User: I have a 70-residue minibinder for a GGDEF domain-containing protein from an Elusimicrobiota bacterium. How does it sit?

Target: MSIRREWFKRHLEILTQALGTVLGLKGRGEVQASIAALESALEKAFGMNGQLALAFPLEQFLSLALRGEKASPELLDALSRLFTEYAALLESSGRNSEAASARERAAALRAGL

Starting design: QEFIRKLLRMARKQFRKNIRELREELRNNPGLSPEERAFIIRAIRNFRRIYRELIRRLRRQAREAARRNQ

Backbone model:
Amino acid sequence: MSIRREWFKRHLEILTQALGTVLGLKGRGEVQASIAALESALEKAFGMNGQLALAFPLEQFLSLALRGEKASPELLDALSRLFTEYAALLESSGRNSEAASARERAAALRAGL
Amino acid sequence: QEFIRKLLRMARKQFRKNIRELREELRNNPGLSPEERAFIIRAIRNFRRIYRELIRRLRRQAREAARRNQ
């Protein structure tokens, strides 16, 4: 059994579940809870706080998140969607500099597909 | 600046936690193949390099912010 394959599968599952949770909370207008859930998901999946994740350049973020391995298209798509939602939530919360960074990251991740 | 100092504290804490967890993976899995062990060792080396670069950048930004307030 490949430690790499199980590691990626688990991380994709965590991100997918987090997106579902965030969308549910967002639908109820719970912006801060949505941000907290999203930041918690990044920490669970990649061992990295969401605010800290935005402090790294994209290439360094991916290298840490994936332990230097190549991202599957499915994982890149999930990350792009997650940062798209993160940007929207940060903007509605008045955290505009971080929102801009998250939006740029989502776009860069999309381009890598 | 207060945001930069917060990031710096988070970066140091996160770095220590991540390295500890990776070292625990090596210790708790003595049956790993040489390839699987090398994967974790490379991850530790990579994390150290990237976090050191970030911490160095944030410290410079914090010093620059402090100078503007004098």

Model: It uses two helices. On the first, Gln14 and Asn18 hydrogen-bond to the backbone of target Gly47. On the second, Phe47, Ile50, Tyr51 and Leu54 cover a nonpolar patch of target Ala55, Phe56 and Leu64, while Phe39 and Ala43 lie against target Arg67. All structures and binding changes here are computed, not measured. Each mutant is compared with the parent sequence, the best binder design so far.

User: Binder Leu7 grazes target Leu52, Gln14 and Arg57 bond to target backbone, and Arg42 sits near the like-charged target Arg4. Is Leu7→Glu + Gln14→Val + Arg42→His + Arg57→Leu predicted to be stronger or weaker?

Model: Far weaker, with no reliable pose. Valine and leucine side chains cannot make those hydrogen bonds, which may contribute.

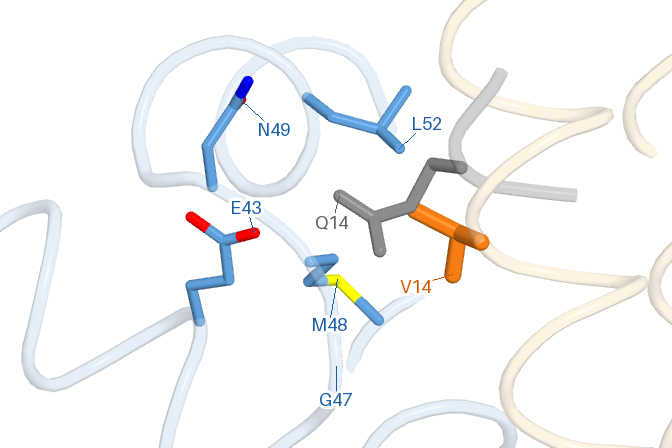
Gln14→Val near target Gly47, Met48 and Asn49, with the old side chain gray, the new orange and target residues blue. In every panel, a dashed line is a polar contact in that particular model; a bond that most other predictions lack is treated as absent in the text.

User: Asn46 hydrogen-bonds to target Ser63. Does Asn46→Leu leave the target bound more firmly in the model?

Model: Yes, more firmly, and this becomes the parent sequence. Leucine packs against target Ser63 and Arg67. Arginine's stem is nonpolar, so covering it probably outweighs the lost hydrogen bond.

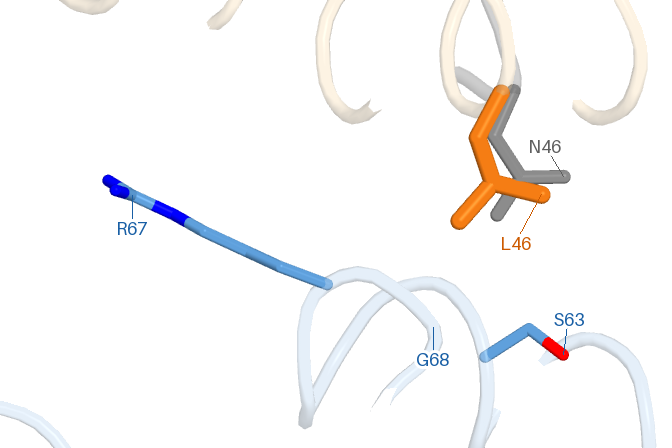
Asn46→Leu beside target Ser63 and Arg67.

User: Phe39 contacts target Arg4, Arg67 and Glu69, Ile50 and Tyr51 cover target Phe56 and Leu64, and Arg57 now only skims target Ala55. Is Phe39→His + Ile50→Met + Tyr51→Trp + Arg57→Tyr expected to bind less well?

Model: Yes, much less well. Trp51 keeps its neighbors, but His39 hardly reaches the target, Met50 leaves target Phe56, and Leu54 loses target Ala55. Thinner packing may be part of the cost.

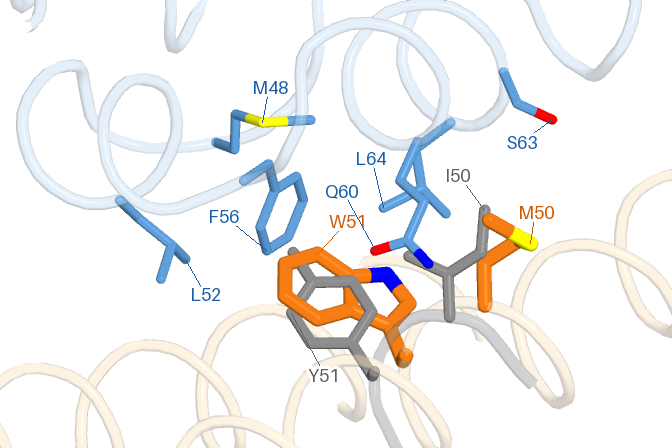
Tyr51→Trp and Ile50→Met near target Phe56 and Leu64.

User: Leu22 brushes target Arg67, Glu25 salt-bridges it and Leu46 packs against it, while Phe47 meets target Leu64. Would Leu22→His + Glu25→Gln + Leu46→Ile + Phe47→Trp give a stronger or weaker predicted binder?

Model: Much weaker. The salt bridge goes, though Arg42 forms one with target Glu69. Trp47 reaches target Phe56 while Tyr51 loses both Phe56 and Leu64, suggesting that the larger ring crowds its neighbor out.

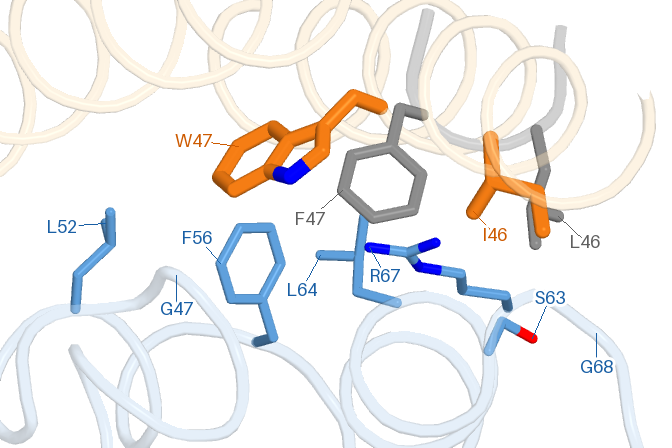
Leu46→Ile and Phe47→Trp near target Phe56, Leu64 and Arg67.

User: Glu25 and Ala43 contact target Arg67, while loop residue Leu32 grazes target Ile3 and Arg57 grazes target Pro57. Does Glu25→Ile + Leu32→Ile + Ala43→Leu + Arg57→Met tighten predicted binding?

Model: No, it loosens it greatly. Ile32, Leu43 and Met57 gain packing on target Ile3, Trp7 and Pro57, respectively. However, the salt bridge disappears, Gln14 loses its bond to target Gly47, and Phe39 leaves target Arg67 and Glu69. The added packing seems to come at the expense of the existing fit.

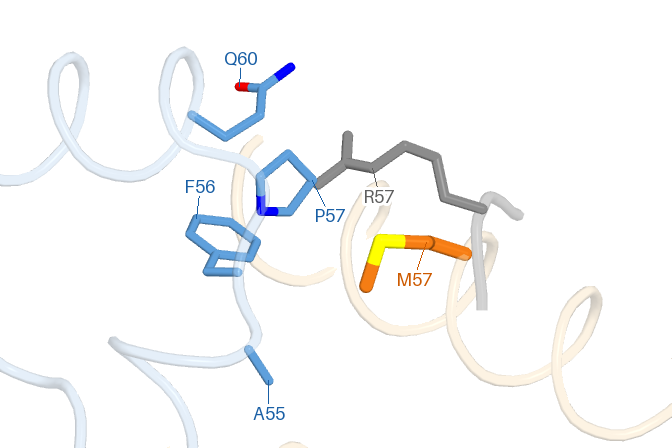
Arg57→Met near target Ala55 and Pro57.

User: Ala43 rests on target Arg67. Does Ala43→Val alone bind less well in the model?

Model: No, about as well, so alanine stays. Valine keeps that contact and Phe39 picks up target Ile3. There is apparently room for slightly more bulk, but no reward.

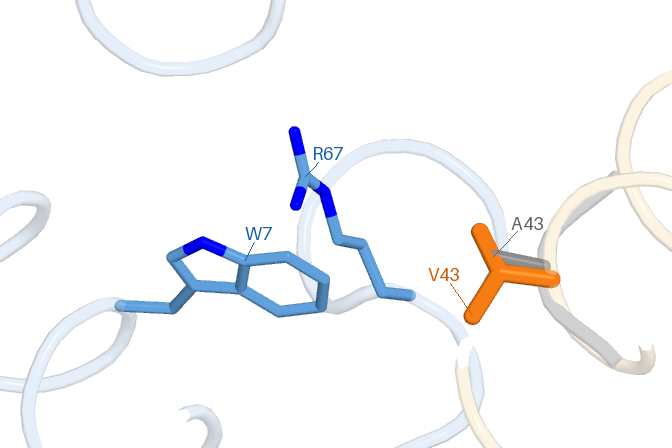
Ala43→Val beside target Trp7 and Arg67.

User: Lys17 salt-bridges target Glu43, Glu36 touches target Ile3, and Phe39 and Leu46 adjoin target Arg67. Is Lys17→Thr + Glu36→Ile + Phe39→Tyr + Leu46→Tyr computed to be stronger or weaker?

Model: Far weaker, without a dependable pose. Threonine cannot keep the salt bridge, and the tyrosines may crowd target Arg67, but these effects cannot be separated.

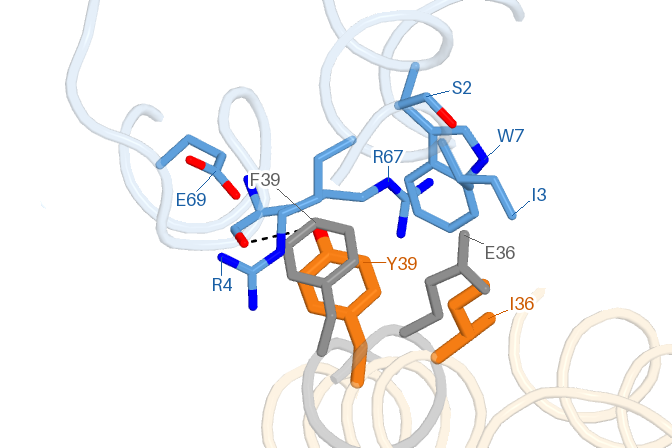
Phe39→Tyr and Glu36→Ile near target Ile3, Arg4 and Arg67.

User: Ala11 is just within reach of target Leu52, Phe39 lies on target Arg67, and Phe47 and Ile50 cover target Leu64. Should Ala11→His + Phe39→Ala + Phe47→Glu + Ile50→Leu hold the target more firmly?

Model: No, far less firmly by prediction, and its placement is uncertain. Removing the ring at 39 and putting a charge against nonpolar target Leu64 are both plausible costs.

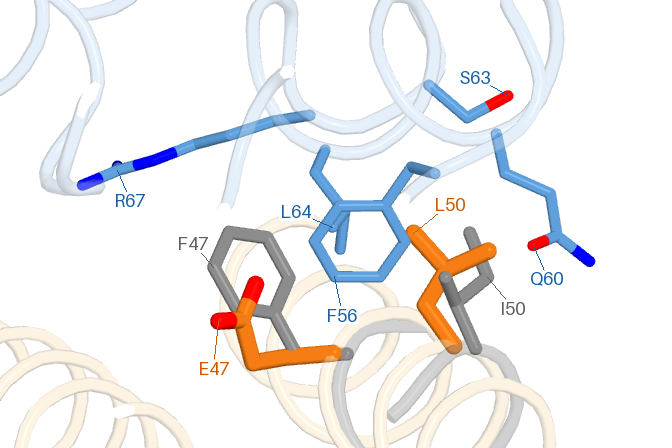
Ile50→Leu and Phe47→Glu overlaid on the parent pose, near target Phe56 and Leu64.

User: Leu22 brushes target Arg67, Phe39 and Leu46 pack against it, and Leu54 covers target Ala55 and Phe56. Is Leu22→Val + Phe39→Glu + Leu46→Lys + Leu54→Ser predicted to bind less well?

Model: Yes, far less well, with no settled pose. Much nonpolar surface turns polar, and Lys46 would bring positive charge close to target Arg67, probably an unfavorable pairing.

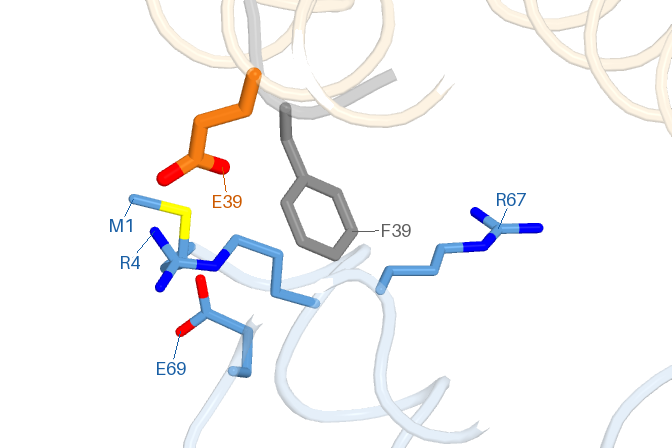
Phe39→Glu overlaid on the parent pose, near target Arg4, Arg67 and Glu69.

User: Glu25 pairs with target Arg67, Glu36 meets target Ile3, Phe47 meets target Leu64, and Leu54 meets target Ala55 and Phe56. Is Glu25→Ala + Glu36→Met + Phe47→Met + Leu54→Phe stronger or weaker in the model?

Model: Much weaker. Ala25 loses the salt bridge, yet the others keep their partners, with Met47 adding target Arg67 and Phe54 adding target Leu52. The contacts do not readily explain so large a drop.

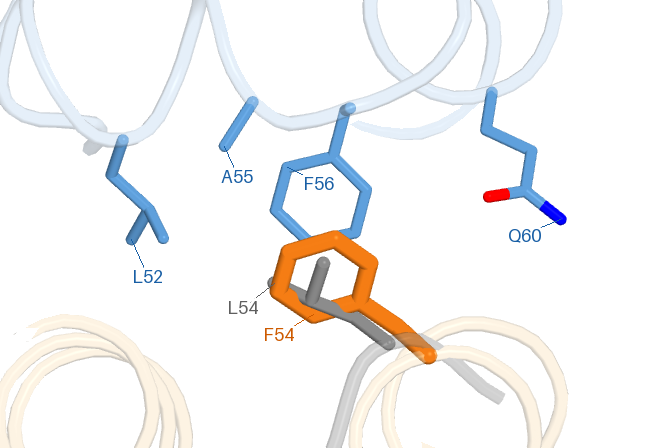
Leu54→Phe near target Leu52, Ala55 and Phe56.

User: Glu36 leans on target Ile3. Does Glu36→Leu by itself give firmer predicted binding?

Model: No, less firm. Leucine still packs on Ile3, so the contacts offer no explanation. Perhaps glutamate's charge suits a region that includes target Arg4.

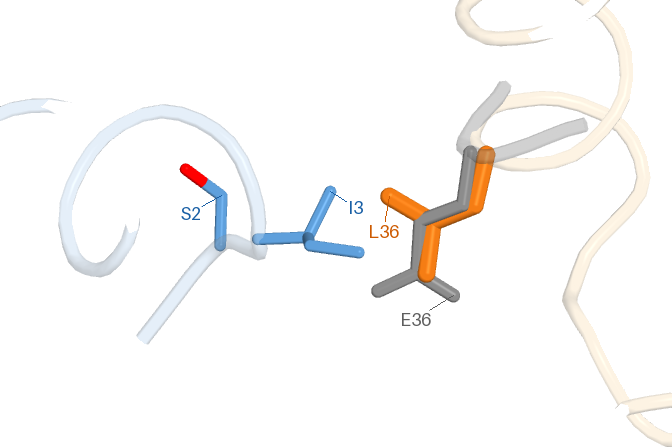
Glu36→Leu beside target Ser2 and Ile3.

User: Lys6 and Ala11 skim target Gln51 and Leu52, Leu7 packs on target Ala55, and Phe39 on target Arg67. Is Lys6→Leu + Leu7→Lys + Ala11→Met + Phe39→Tyr expected to bind less well?

Model: Yes, much less well, and no trustworthy pose emerges. Charge at 7 or bulk at 11 could unseat the first helix, although the tyrosine may also matter.

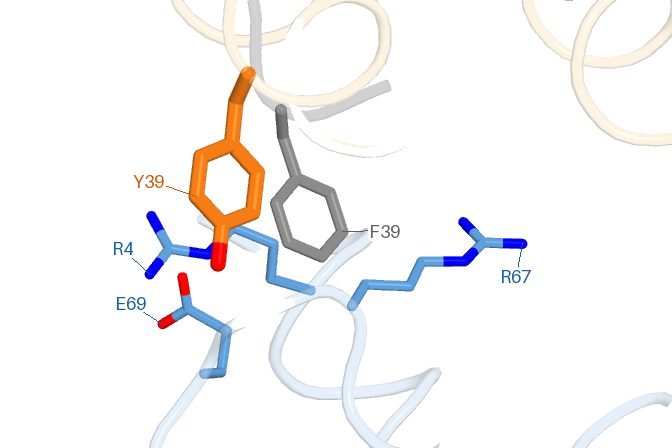
Phe39→Tyr overlaid on the parent pose, near target Arg4, Arg67 and Glu69.

User: Arg57 only lightly touches target Ala55, Phe56, Pro57 and Gln60. Would Arg57→Tyr alone be predicted stronger or weaker?

Model: Far weaker. Tyrosine makes no lasting target contact. Such light contacts hardly explain the loss, though arginine can donate a hydrogen bond to target Ala55's backbone, as in the starting design. This mutation may also have hurt the earlier mutant containing it.

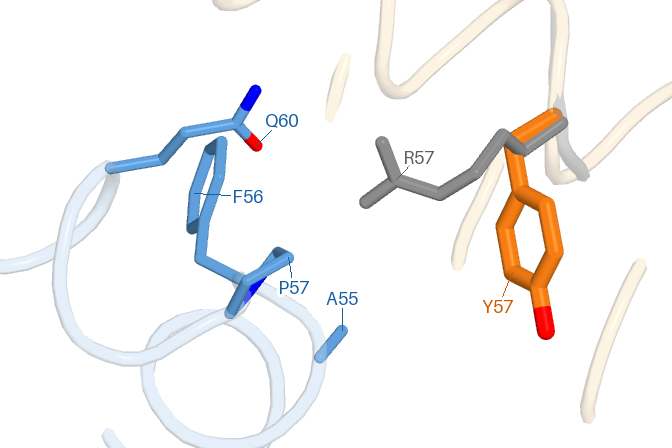
Arg57→Tyr near target Ala55, Phe56, Pro57 and Gln60.

User: Glu35 lies against target Met1. Does Glu35→Met bind more firmly in the model?

Model: No, about as firmly, so glutamate stays. Methionine has no stable target partner, suggesting that this contact at the target's chain end matters little.

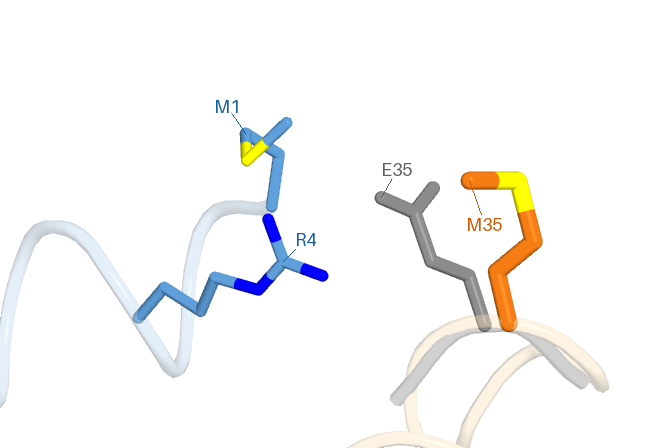
Glu35→Met near target Met1 and Arg4.

User: Leu22 grazes target Arg67, Ile41 has no regular target contact, Phe47 covers target Leu64, and Ile50 covers target Phe56, Gln60 and Leu64. Is Leu22→Phe + Ile41→Arg + Phe47→Gln + Ile50→Leu predicted to bind less well?

Model: No, it binds better, and all four mutations join the parent sequence. Phe22 packs on target Arg67, Gln47 and Leu50 stay on target Leu64, and Arg41 remains out of contact. Arg42 now hydrogen-bonds to target Arg67's backbone and salt-bridges target Glu69, while Glu25's salt bridge disappears, so that bridge looks dispensable here. A ring against arginine is often favorable, but no single mutation can be credited.

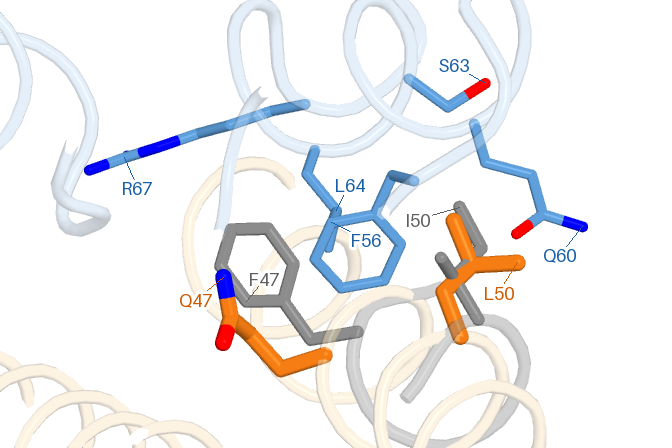
Ile50→Leu and Phe47→Gln near target Gln60 and Leu64.

User: Leu7 now packs on target Gln51, Arg42 pairs with target Glu69, Leu46 covers target Ser63 and Arg67, and Leu54 covers target Ala55 and Phe56. Is Leu7→Ala + Arg42→Ser + Leu46→Glu + Leu54→Glu computed to be stronger or weaker?

Model: Far weaker, with no credible pose. Serine gives up the salt bridge, and burying glutamates where leucines packed is probably costly, even near an arginine.

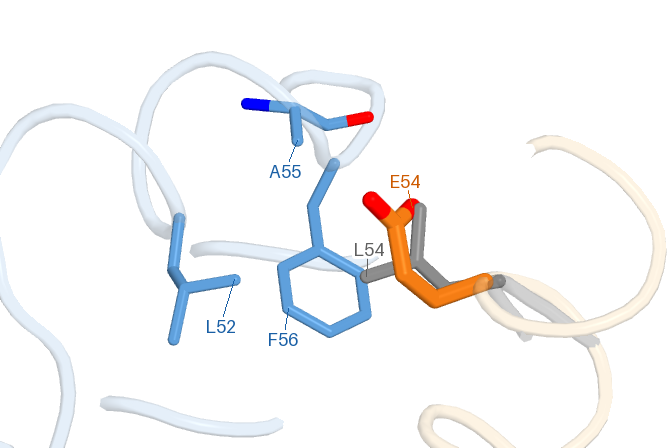
Leu54→Glu overlaid on the parent pose, near target Ala55 and Phe56.

User: Met10 rests against target Gln51 and Leu52. Does Met10→Gln make predicted binding firmer?

Model: No, it is comparable, and methionine stays. Glutamine only brushes those residues, but Leu7 gains target Leu52, which may compensate.

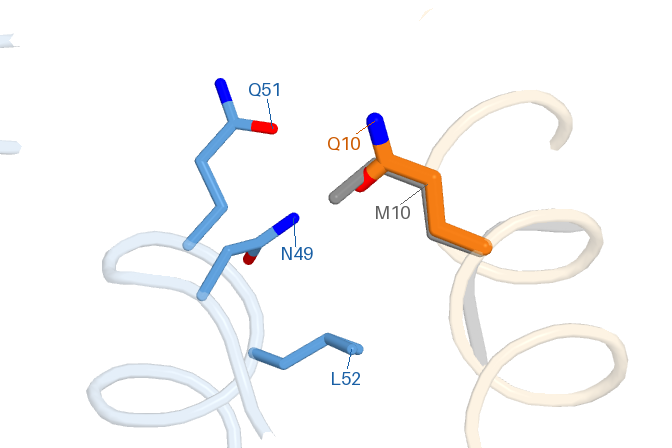
Met10→Gln near target Asn49, Gln51 and Leu52.

User: Gln14 bonds to target Gly47's backbone, while Phe39, Ala43 and Leu46 surround target Arg67. Does Gln14→Arg + Phe39→Tyr + Ala43→Gln + Leu46→Asp bind less well in the model?

Model: Yes, far less well, and in a different pose. Arg14 bonds to the backbone of target Phe46, Leu64 and Ala65, and Tyr39 to target Glu69. Gln43 scarcely touches the target and Asp46 loses contact. The new hydrogen bonds apparently cannot replace the packing around target Arg67.

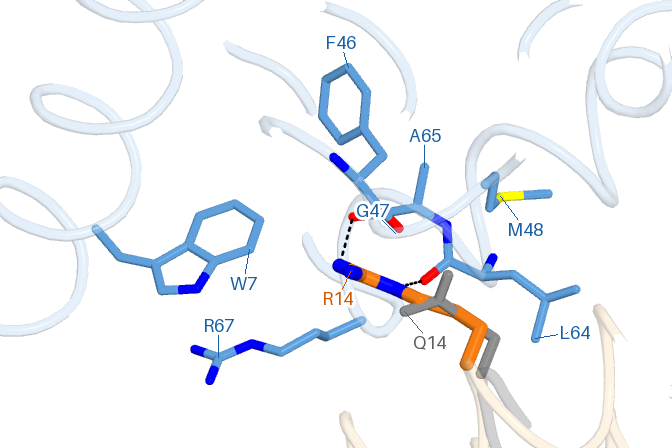
Gln14→Arg near target Phe46, Leu64 and Ala65, with the old binder overlaid on the new pose.

User: Phe39 contacts target Arg4, Trp7 and Arg67, Gln47 and Leu50 touch target Leu64, and Leu54 touches target Ala55 and Phe56. Would Phe39→Tyr + Gln47→Asp + Leu50→Met + Leu54→Ile be predicted stronger or weaker?

Model: Much weaker, with no convincing pose. Aspartate, like glutamate earlier, would put charge against target Leu64. Every mutant containing Tyr39 also fares badly, but neither change is isolated.

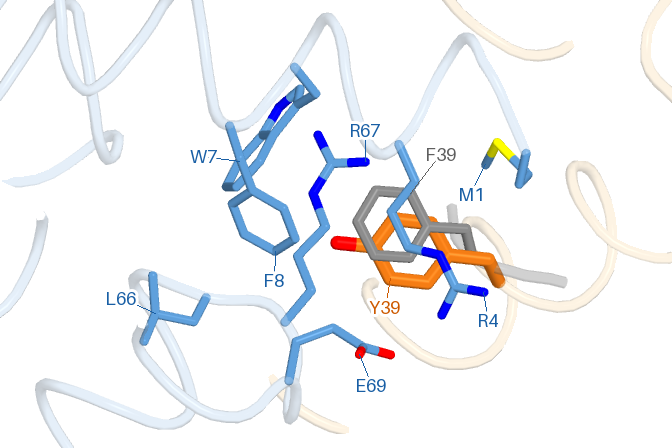
Phe39→Tyr overlaid on the parent pose, near target Arg4, Trp7 and Arg67.

User: Which design is best overall, and what does this target want?

Model: The best carries Leu22→Phe + Ile41→Arg + Asn46→Leu + Phe47→Gln + Ile50→Leu. It is predicted to bind far better than the starting design, with a confidently modelled interface.

Final design: QEFIRKLLRMARKQFRKNIREFREELRNNPGLSPEERAFIRRAIRLQRRLYRELIRRLRRQAREAARRNQ

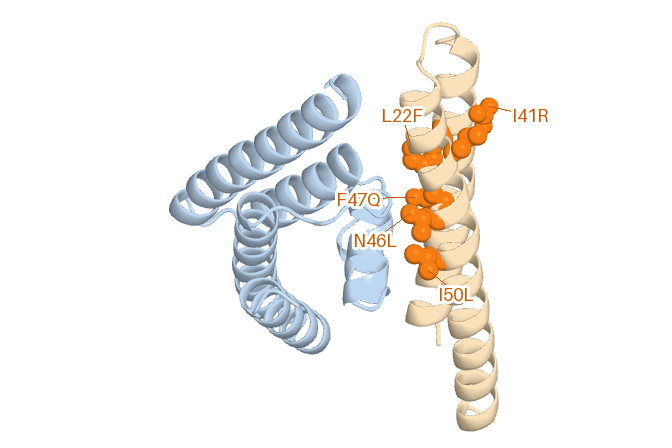
The final complex, with the target pale blue, the binder pale orange and side chains differing from the start as orange spheres.

The predictions favor nonpolar packing around target Arg67: aromatic rings at binder positions 22 and 39, a small residue at 43, and leucine at 46, the only gain traced to one mutation. Over target Ala55, Phe56 and Leu64, they favor Leu50, Tyr51 and Leu54, with an uncharged residue such as glutamine at 47.

Polar side chains complete the modelled fit. Gln14, Asn18 and Arg57 hydrogen-bond to target backbone, Glu53 bonds to target Gln60, and Arg42 pairs with target Glu69. Positions 10 and 35 tolerate the replacements tried.

The predictions argue most directly against tyrosine at 57 and leucine at 36. Less certainly, since the evidence comes from combined mutations, they favor keeping Phe39 and avoiding charge at 46, 47 and 54.